Recognition of a Streptomyces carrier domain by a minibinder

A leucine on a helix of the target, a carrier domain-containing protein from Streptomyces, offers a hydrophobic side chain in a site otherwise rich in acidic and polar residues. A 94-residue minibinder meets this site mainly with its second and third helices.

Target sequence: MDVFAQLAETIVEKAPKVDSQKITREATLGALGVDSLAEVEIAQALERRLGFPVDDSHFVSRNTLGEIEGYLRRQEAAHLPKQGH

Starting binder sequence: SRRAERLSREIIRIANRIIVYVLENYEPSETIDSILRFLEFLADIFERGDEDVDFSLLERLINRAIRLADKDDEELQRRLNELKRVINEFIAAN

Co-folded model of the target and the binder:
Amino acid sequence: MDVFAQLAETIVEKAPKVDSQKITREATLGALGVDSLAEVEIAQALERRLGFPVDDSHFVSRNTLGEIEGYLRRQEAAHLPKQGH
Amino acid sequence: SRRAERLSREIIRIANRIIVYVLENYEPSETIDSILRFLEFLADIFERGDEDVDFSLLERLINRAIRLADKDDEELQRRLNELKRVINEFIAAN
């Protein structure tokens, strides 16, 4: 599953007022208008969708979606069976 | 159950008292607004009495409020930790 696609879908689900056309790796959560409650809800929903621990401390206004994606990929690598090198 | 109802009322009371404390002692800021939003959401959930409460979300919200709160404000920290303990007790009871 594409981690960025899952992140984008979760943002749309938990922060429905966000303009989906602005959901890019360069956008920050703050620039998208994702509020602090939605940040926590997104982290929780991603943990359920992706099946590995997701710390909501990375879901803050100043972080870009690319930075969050990078965090999620690191968590995936740390918690799922290796797929080879 | 009667224990869960008592704990719910206590959560609401503690959350509302923290909201008042924060409003009386802090200037608005992004951080303070986040804490207030989390506390208001927590109080609202327990006031409505929704049966499908996401316990994991409750834990995340109170923990994040504690992390955001001024570490040097011992009274705020004490009250937030009290709220956390009662929330955990509610979760264990359900």
């Amino acid at each position: 599953m594409d981690v960025f696609a899952q992140l984008a879908e979760t943002i749309v689900e938990k922060a429905p007022k966000v303009d989906s056309q602005k959901i890019t790796r360069e956008a920050t959560l703050g620039a998208l208008g994702v509020d602090s409650l939605a940040e926590v809800e997104i982290a929780q929903a991603l943990e359920r969708r992706l099946g590995f621990p997701v710390d909501d401390s990375h879901f803050v206004s100043r972080n870009t979606l690319g930075e969050i994606e990078g965090y999620l990929r690191r968590q995936e690598a740390a918690h799922l069976p290796k797929q080879g090198h | 159950s009667r224990r869960a109802e008592r704990l719910s009322r206590e959560i609401i009371r503690i959350a509302n008292r923290i909201i008042v404390y924060v409003l009386e002692n802090y200037e608005p800021s992004e951080t303070i607004d986040s804490i207030l939003r989390f506390l208001e959401f927590l109080a609202d959930i327990f006031e409505r009495g929704d049966e499908d409460v996401d316990f994991s979300l409750l834990e995340r919200l109170i923990n994040r409020a504690i992390r955001l709160a001024d570490k040097d404000d011992e009274e705020l920290q004490r009250r937030l930790n009290e709220l956390k303990r009662v929330i955990n007790e509610f979760i264990a009871a359900n």

That leucine is target Leu37, which forms a nonpolar patch with target Val40, bordered by the target's Asp35, Glu39, Glu47 and Asp56. All structures here, and all judgments of whether binding rises, falls or holds, are computed rather than measured. Each candidate is made from, and compared with, the best design so far, called the parent.

1. The first candidate carries F41Y in helix 2 with S56D and L61I in helix 3. In the starting binder, Phe41 rests on target Leu37, Ser56 grazes target Gln44, and Leu61 lies against target Leu37 and Val40. The predicted result is improved binding, and the candidate becomes the parent. Tyr41 and Ile61 both contact target Leu37, and the binder's new Asp56 hydrogen-bonds to target Gln44, while binder Ser34 loses its hydrogen bond to target Ser36. A carboxylate is a good acceptor for a glutamine amide, which may contribute, but the gain belongs to the three mutations together.

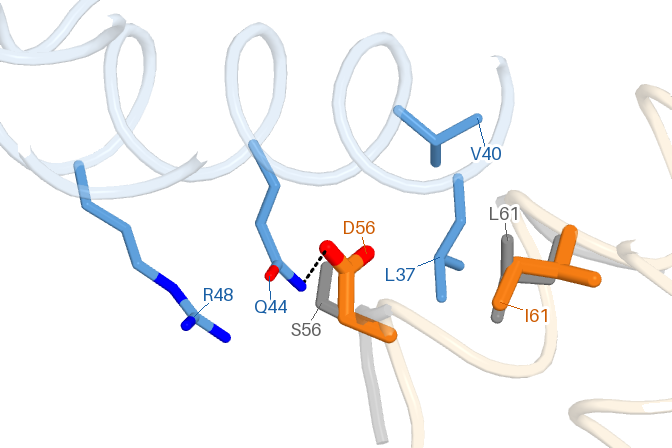
L61I and S56D near target Leu37, Val40, Gln44 and Arg48, with old side chains in gray, new ones in orange and target residues in blue. Here and below, any dashes link polar atoms that lie close in one sampled model; some don't hold up in repeat predictions, and the text doesn't count them.

2. F38L shrinks a helix 2 side chain that covers target Ser36 and Val40, and I61L restores leucine where isoleucine meets target Leu37. The likely effect is that binding gets neither stronger nor weaker, so the parent stays. Binder Leu38 settles on target Leu37, while Leu61 only brushes target Leu37 and Val40. Both positions remain hydrophobic, so the mutations may be individually mild or may offset each other.

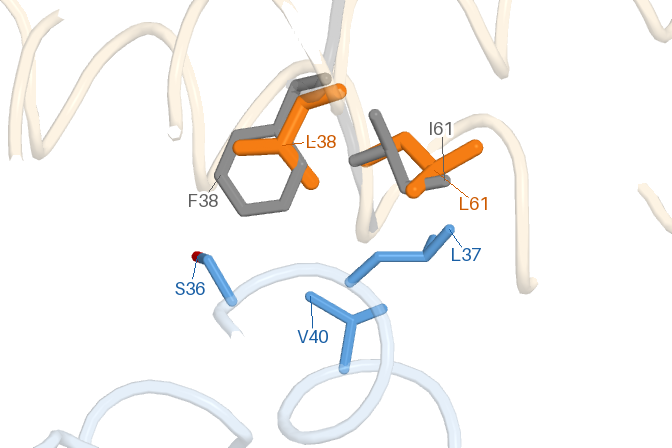
F38L and I61L beside target Ser36, Leu37 and Val40.

3. D56Y, R60S and R64F all fall in helix 3. Binder Asp56 hydrogen-bonds to target Gln44, Arg60 pairs with target Glu47, and Arg64 pairs with target Glu39 and Asp56. Both arginines also lie on target Val40 and bond to the target backbone, Arg60 at Val54 and Arg64 at Asp56 and Phe59. The candidate's affinity is estimated to be far lower than the parent's. No reliable bound structure emerges. Serine and phenylalanine cannot form the arginines' salt bridges, a plausible cause, although the tyrosine may also play a part.

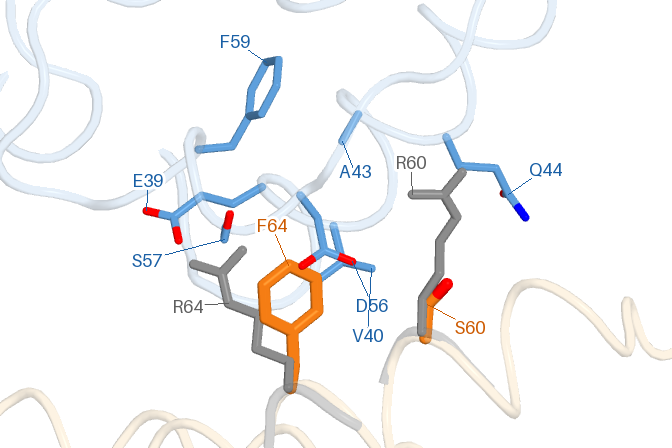
R60S and R64F laid onto the parent's pose, near target Glu39, Val40, Gln44, Asp56 and Phe59.

4. R37K, Y41I and R67D span both contact helices. Binder Arg37 forms a salt bridge with target Asp35 and joins Tyr41 against target Leu37, while binder Arg67 pairs with target Asp56. With these mutations, predicted binding weakens sharply. The binder cannot be placed with confidence, so its new contacts are unknown. Aspartate at position 67 would face an acidic former partner, and repulsion may compound altered packing around target Leu37.

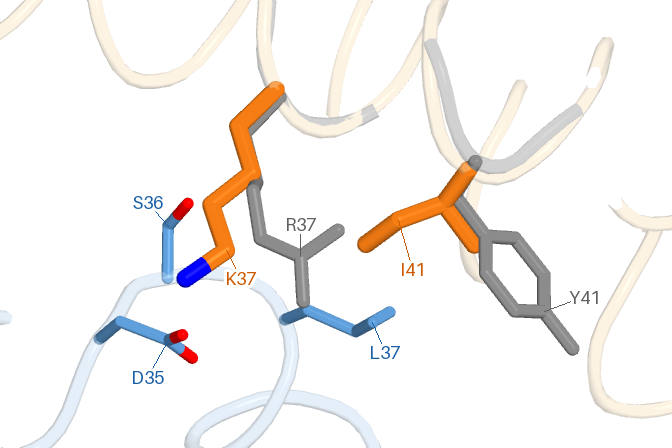
R37K and Y41I superimposed on the parent's pose, with target Asp35, Ser36 and Leu37.

5. I32V and S34N alter helix 2, where Ile32 makes no lasting contact with the target and Ser34 lightly touches target Ser36. With the pair in place, computed binding falls. Binder Asn34 sits against target Ser36 and hydrogen-bonds to it, while binder Glu30 loses its bond to target Ser61. These contacts do not clearly explain the decline; the smaller valine could also affect the binder's own packing.

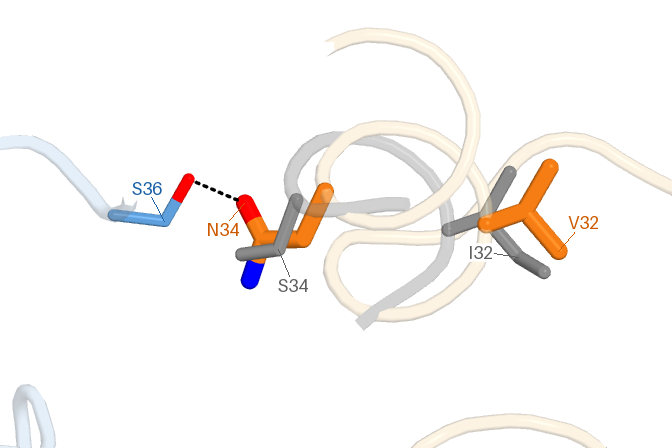
S34N and I32V shown with target Ser36.

6. D56H and L57Q change neighbors in helix 3. Binder Asp56 bonds to target Gln44, and Leu57 leans on target Glu41 and Gln44. The prediction comes down to much poorer binding. Binder His56 contacts target Gln44 and hydrogen-bonds to target Glu47, but Gln57 scarcely reaches the leucine's former partners. Lost nonpolar packing at position 57 may outweigh the hydrogen bonds gained here and elsewhere, though the histidine could share responsibility.

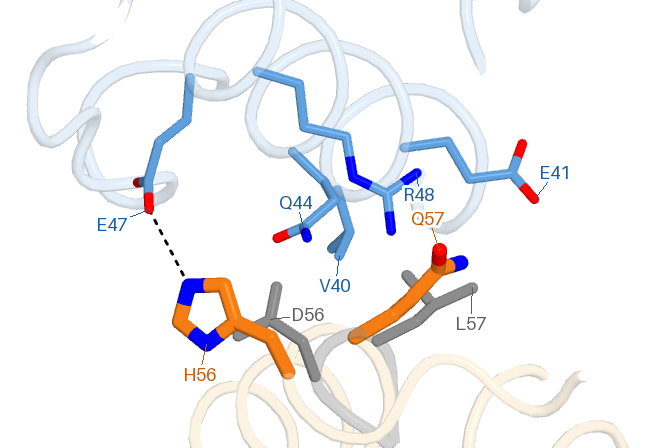
L57Q and D56H near target Glu41, Gln44 and Glu47.

7. This candidate combines R37K, Y41F and R60F. Binder Arg37 pairs with target Asp35, Tyr41 touches target Leu37, and Arg60 reaches across target Val40 and Gln44 to Glu47 and the Val54 backbone. The expected effect is that binding gets far weaker. Lys37 and Phe41 keep their predecessors' contacts. Phe60 spreads over target Val40, Ala43, Gln44, Glu47 and Asp56, but makes neither the salt bridge nor the backbone bond. Covering carboxylates with an uncharged ring is probably costly, however broad the contact.

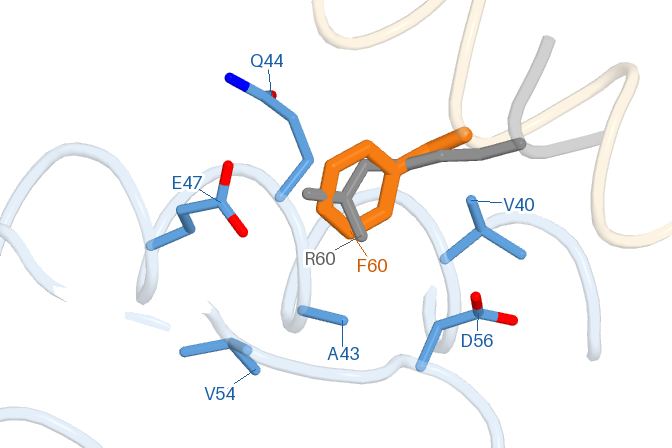
R60F among target Val40, Ala43, Gln44, Glu47, Val54 and Asp56.

8. R37W and R64Y put aromatic rings in place of binder Arg37, the partner of target Asp35, and binder Arg64, the partner of target Glu39 and Asp56. Affinity is estimated to lie far below that of the parent. The complex has no dependable modelled arrangement. The likely difficulty is the removal of positive charge from two acidic parts of the site at once.

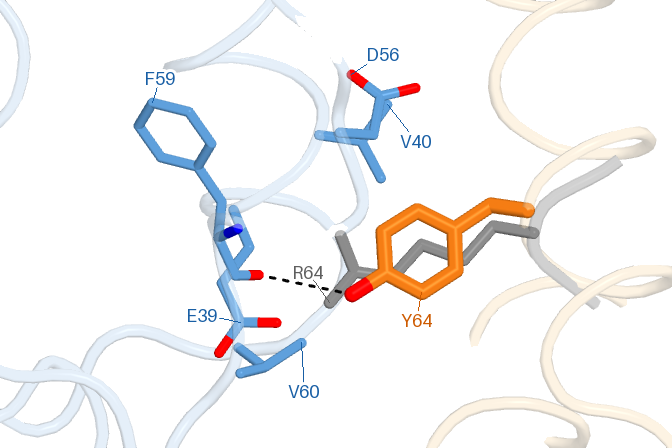
R64Y with target Glu39, Val40, Asp56 and Phe59.

9. E30Q, S34N and Y41K run along helix 2. Binder Glu30 hydrogen-bonds to target Ser61, Ser34 skims target Ser36, and Tyr41 rests on target Leu37. With these mutations, modelled binding weakens. Gln30 has no stable contact, Asn34 presses on target Ser36, and Lys41 keeps the contact with target Leu37, which binder Arg37 loses. Candidate 5 shares both Asn34 and the missing bond to target Ser61, making S34N a suspect, though it is not tested alone.

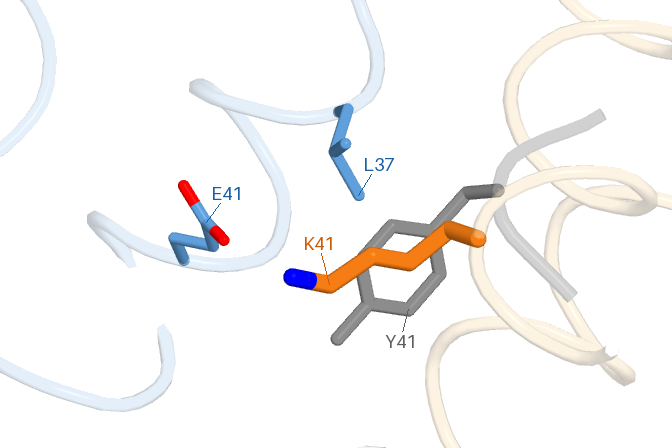
Y41K beside target Leu37 and Glu41.

10. L57N and R60H replace the binder leucine lying on target Glu41 and Gln44 and the arginine that bonds to target Glu47 and the Val54 backbone. With both in place, predicted binding falls steeply. No trustworthy pose is found. Histidine is shorter than arginine and mostly neutral, and asparagine offers little nonpolar surface, so charge pairing and packing may both suffer.

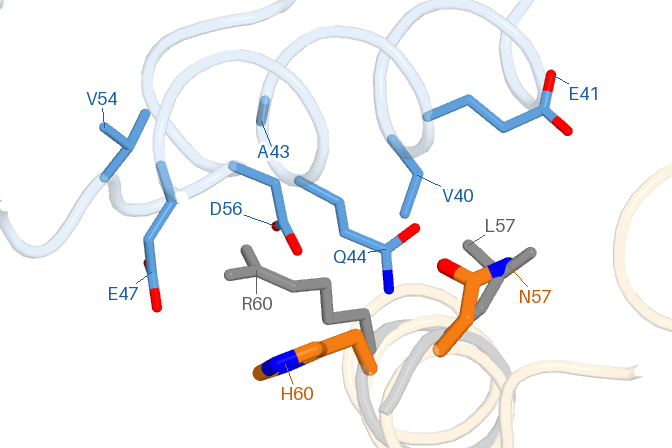
R60H and L57N laid onto the parent's pose, near target Glu41, Gln44, Glu47 and Val54.

11. F38L and Y41K remove two aromatic rings from helix 2, where Phe38 covers target Ser36 and Val40 and Tyr41 meets target Leu37. The computed verdict is improved binding, and this candidate becomes the parent. Leu38 fits against target Ser36 and Leu37, and Lys41 also lies on that leucine. Binder Ser34 regains its bond to target Ser36, while binder Glu30 loses its bond to target Ser61. Lysine may suit the position by supplying both a hydrocarbon stem and a positive charge near an acidic surface. Neither mutation brought a gain with other partners in candidates 2 and 9, so context appears to matter.

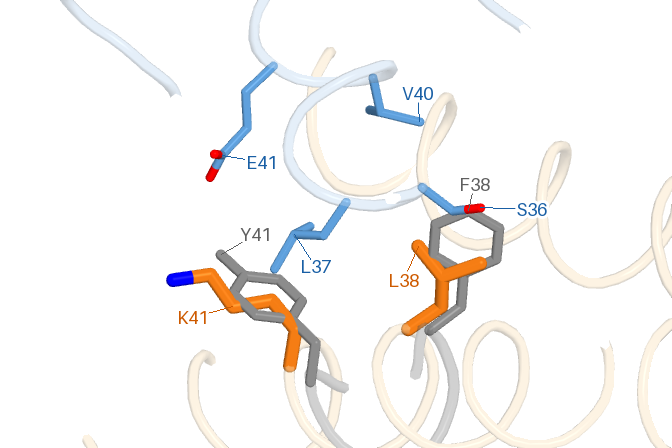
F38L and Y41K with target Ser36, Leu37, Val40 and Glu41.

12. K41Q, R64W and L68S come together. In the new parent, Lys41 contacts target Leu37, Leu68 just reaches target Ser36, and Arg64 engages target Glu39, Val40 and the backbone of Asp56 and Phe59. The likely effect is that binding gets much weaker. The bound geometry is too uncertain to read. As in candidates 3 and 8, an aromatic ring at position 64 probably cannot reproduce arginine's charge and hydrogen bonds, although each case includes other mutations.

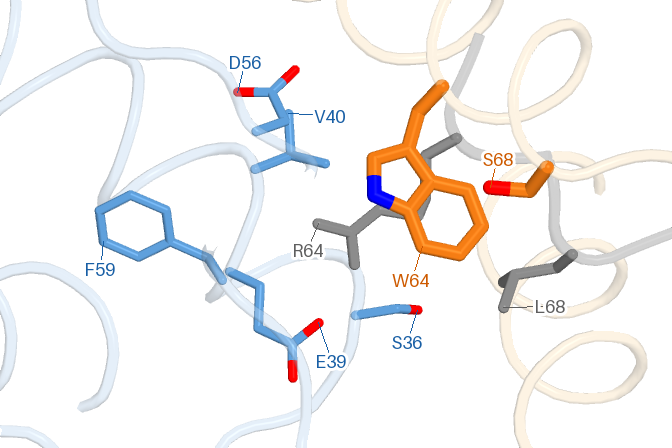
R64W and L68S near target Ser36, Glu39, Val40, Asp56 and Phe59.

13. L57S and R67F alter helix 3, where Leu57 lies against target Gln44 and Arg67 against target Ser57. The candidate's estimated affinity is far lower than the parent's. The binder adopts a different pose, in which neither new residue holds a steady contact. This suggests that one or both original side chains help to set the helix in position.

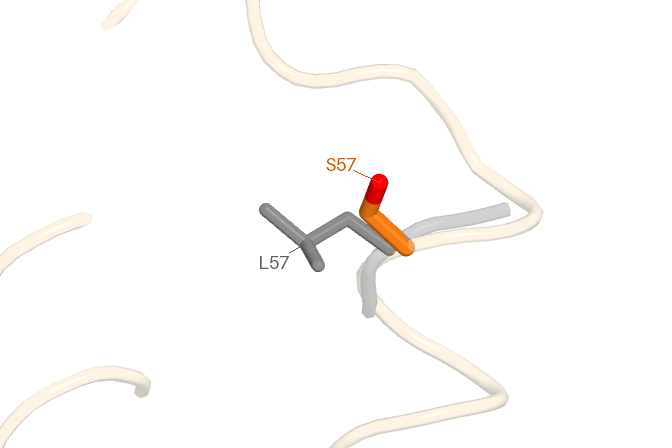
L57S with the parent laid onto the new pose, where no target residue is near enough to draw.

14. E30D, R37F and L57F are combined. Binder Glu30 grazes target Ser61, Arg37 engages target Asp35 and Leu37, and Leu57 touches target Gln44. With these mutations, binding is predicted to weaken. Asp30 makes no lasting contact, while Phe57 extends over target Leu37, Val40, Glu41 and Gln44. Phe37 still touches target Asp35 and Leu37 but cannot form a salt bridge, a loss that the wider packing at position 57 may fail to repay.

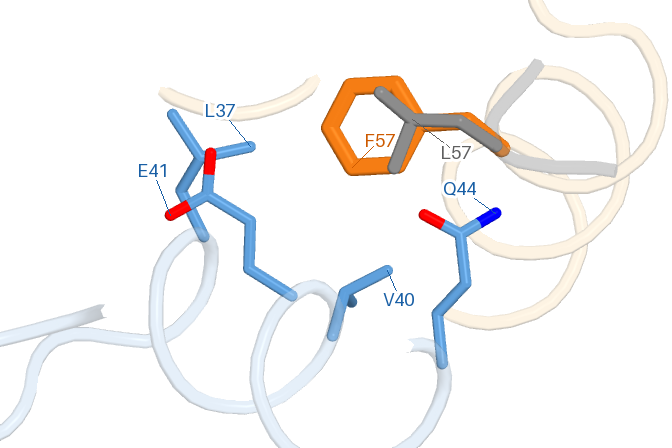
L57F against target Leu37, Val40, Glu41 and Gln44.

15. E30W, R37Y and K41Y line helix 2 with aromatic residues. In the parent, Glu30 brushes target Ser61, Arg37 pairs with target Asp35, and Lys41 lies on target Leu37. With the three in place, computed binding falls. Every ring finds a surface: Trp30 on target Ser61, Tyr37 on target Asp35 and Leu37, and Tyr41 on target Leu37. The salt bridge is again missing, so positive charge seems more useful here than added bulk.

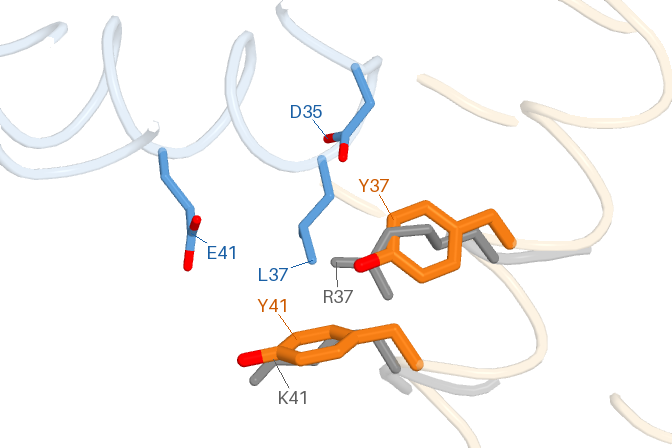
R37Y and K41Y beside target Asp35, Leu37 and Glu41.

16. D54I changes a binder loop residue that hydrogen-bonds to target Gln44 and pairs with target Arg48. Alongside it, R60K replaces the arginine that bridges target Glu47 and Asp56 and bonds to the target's Val54 backbone. The predicted result is much poorer binding. The candidate has no well-defined position on the target. Isoleucine forfeits the loop's polar bonds, and lysine keeps the charge but lacks arginine's broad array of hydrogen-bond donors; either could account for the loss.

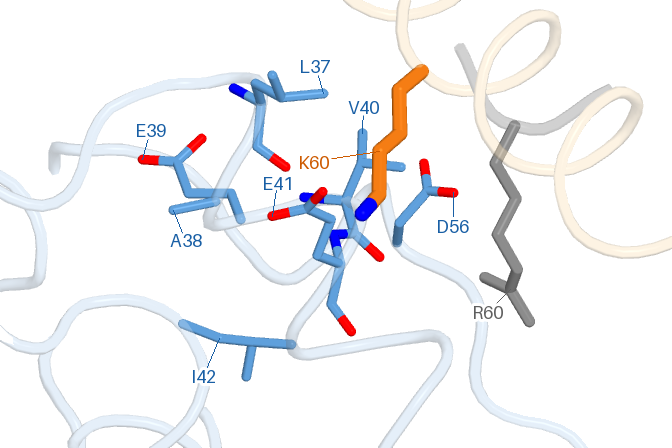
R60K superimposed on the parent's pose, with target Glu39, Val40, Glu41 and Asp56.

The best design overall is candidate 11, which differs from the start by F38L, F41K, S56D and L61I. It is predicted to bind far better than the starting design, and its interface is modelled with confidence.

Final binder sequence: SRRAERLSREIIRIANRIIVYVLENYEPSETIDSILRLLEKLADIFERGDEDVDFDLLERIINRAIRLADKDDEELQRRLNELKRVINEFIAAN

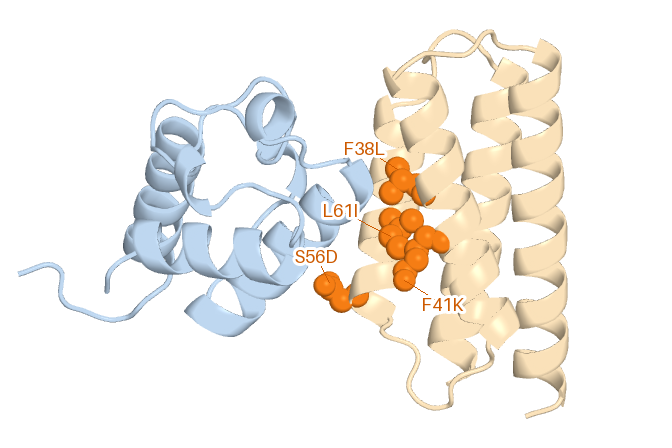
The whole final complex, with the target in pale blue, the binder in pale orange and side chains that differ from the start as orange spheres.

The predictions favor a binder that covers the target's small nonpolar patch and answers the surrounding acids with positive charge. Binder Arg60 and Arg64 appear central: their stems lie on target Val40, while their tips reach target Glu47, Asp56, Glu39 and nearby backbone. Binder position 37 similarly favors a basic side chain that spans target Leu37 and Asp35. Around target Leu37, the preferred combination is the binder's aliphatic Leu38 and Ile61 with Lys41. Near target Gln44 and Arg48, it is binder Leu57 for packing, with Asp54 and Asp56 as polar partners. At the edges, the favored binder keeps a small Ser34 beside target Ser36 and Arg67 against target Ser57.

Because the mutations come in groups, these preferences are inferences. The predictions disfavor candidates that replace binder Arg60 or Arg64, put an aromatic ring at position 37, make position 57 polar, or enlarge Ser34 to asparagine. On this target, extra contact area does not appear to compensate for a lost salt bridge.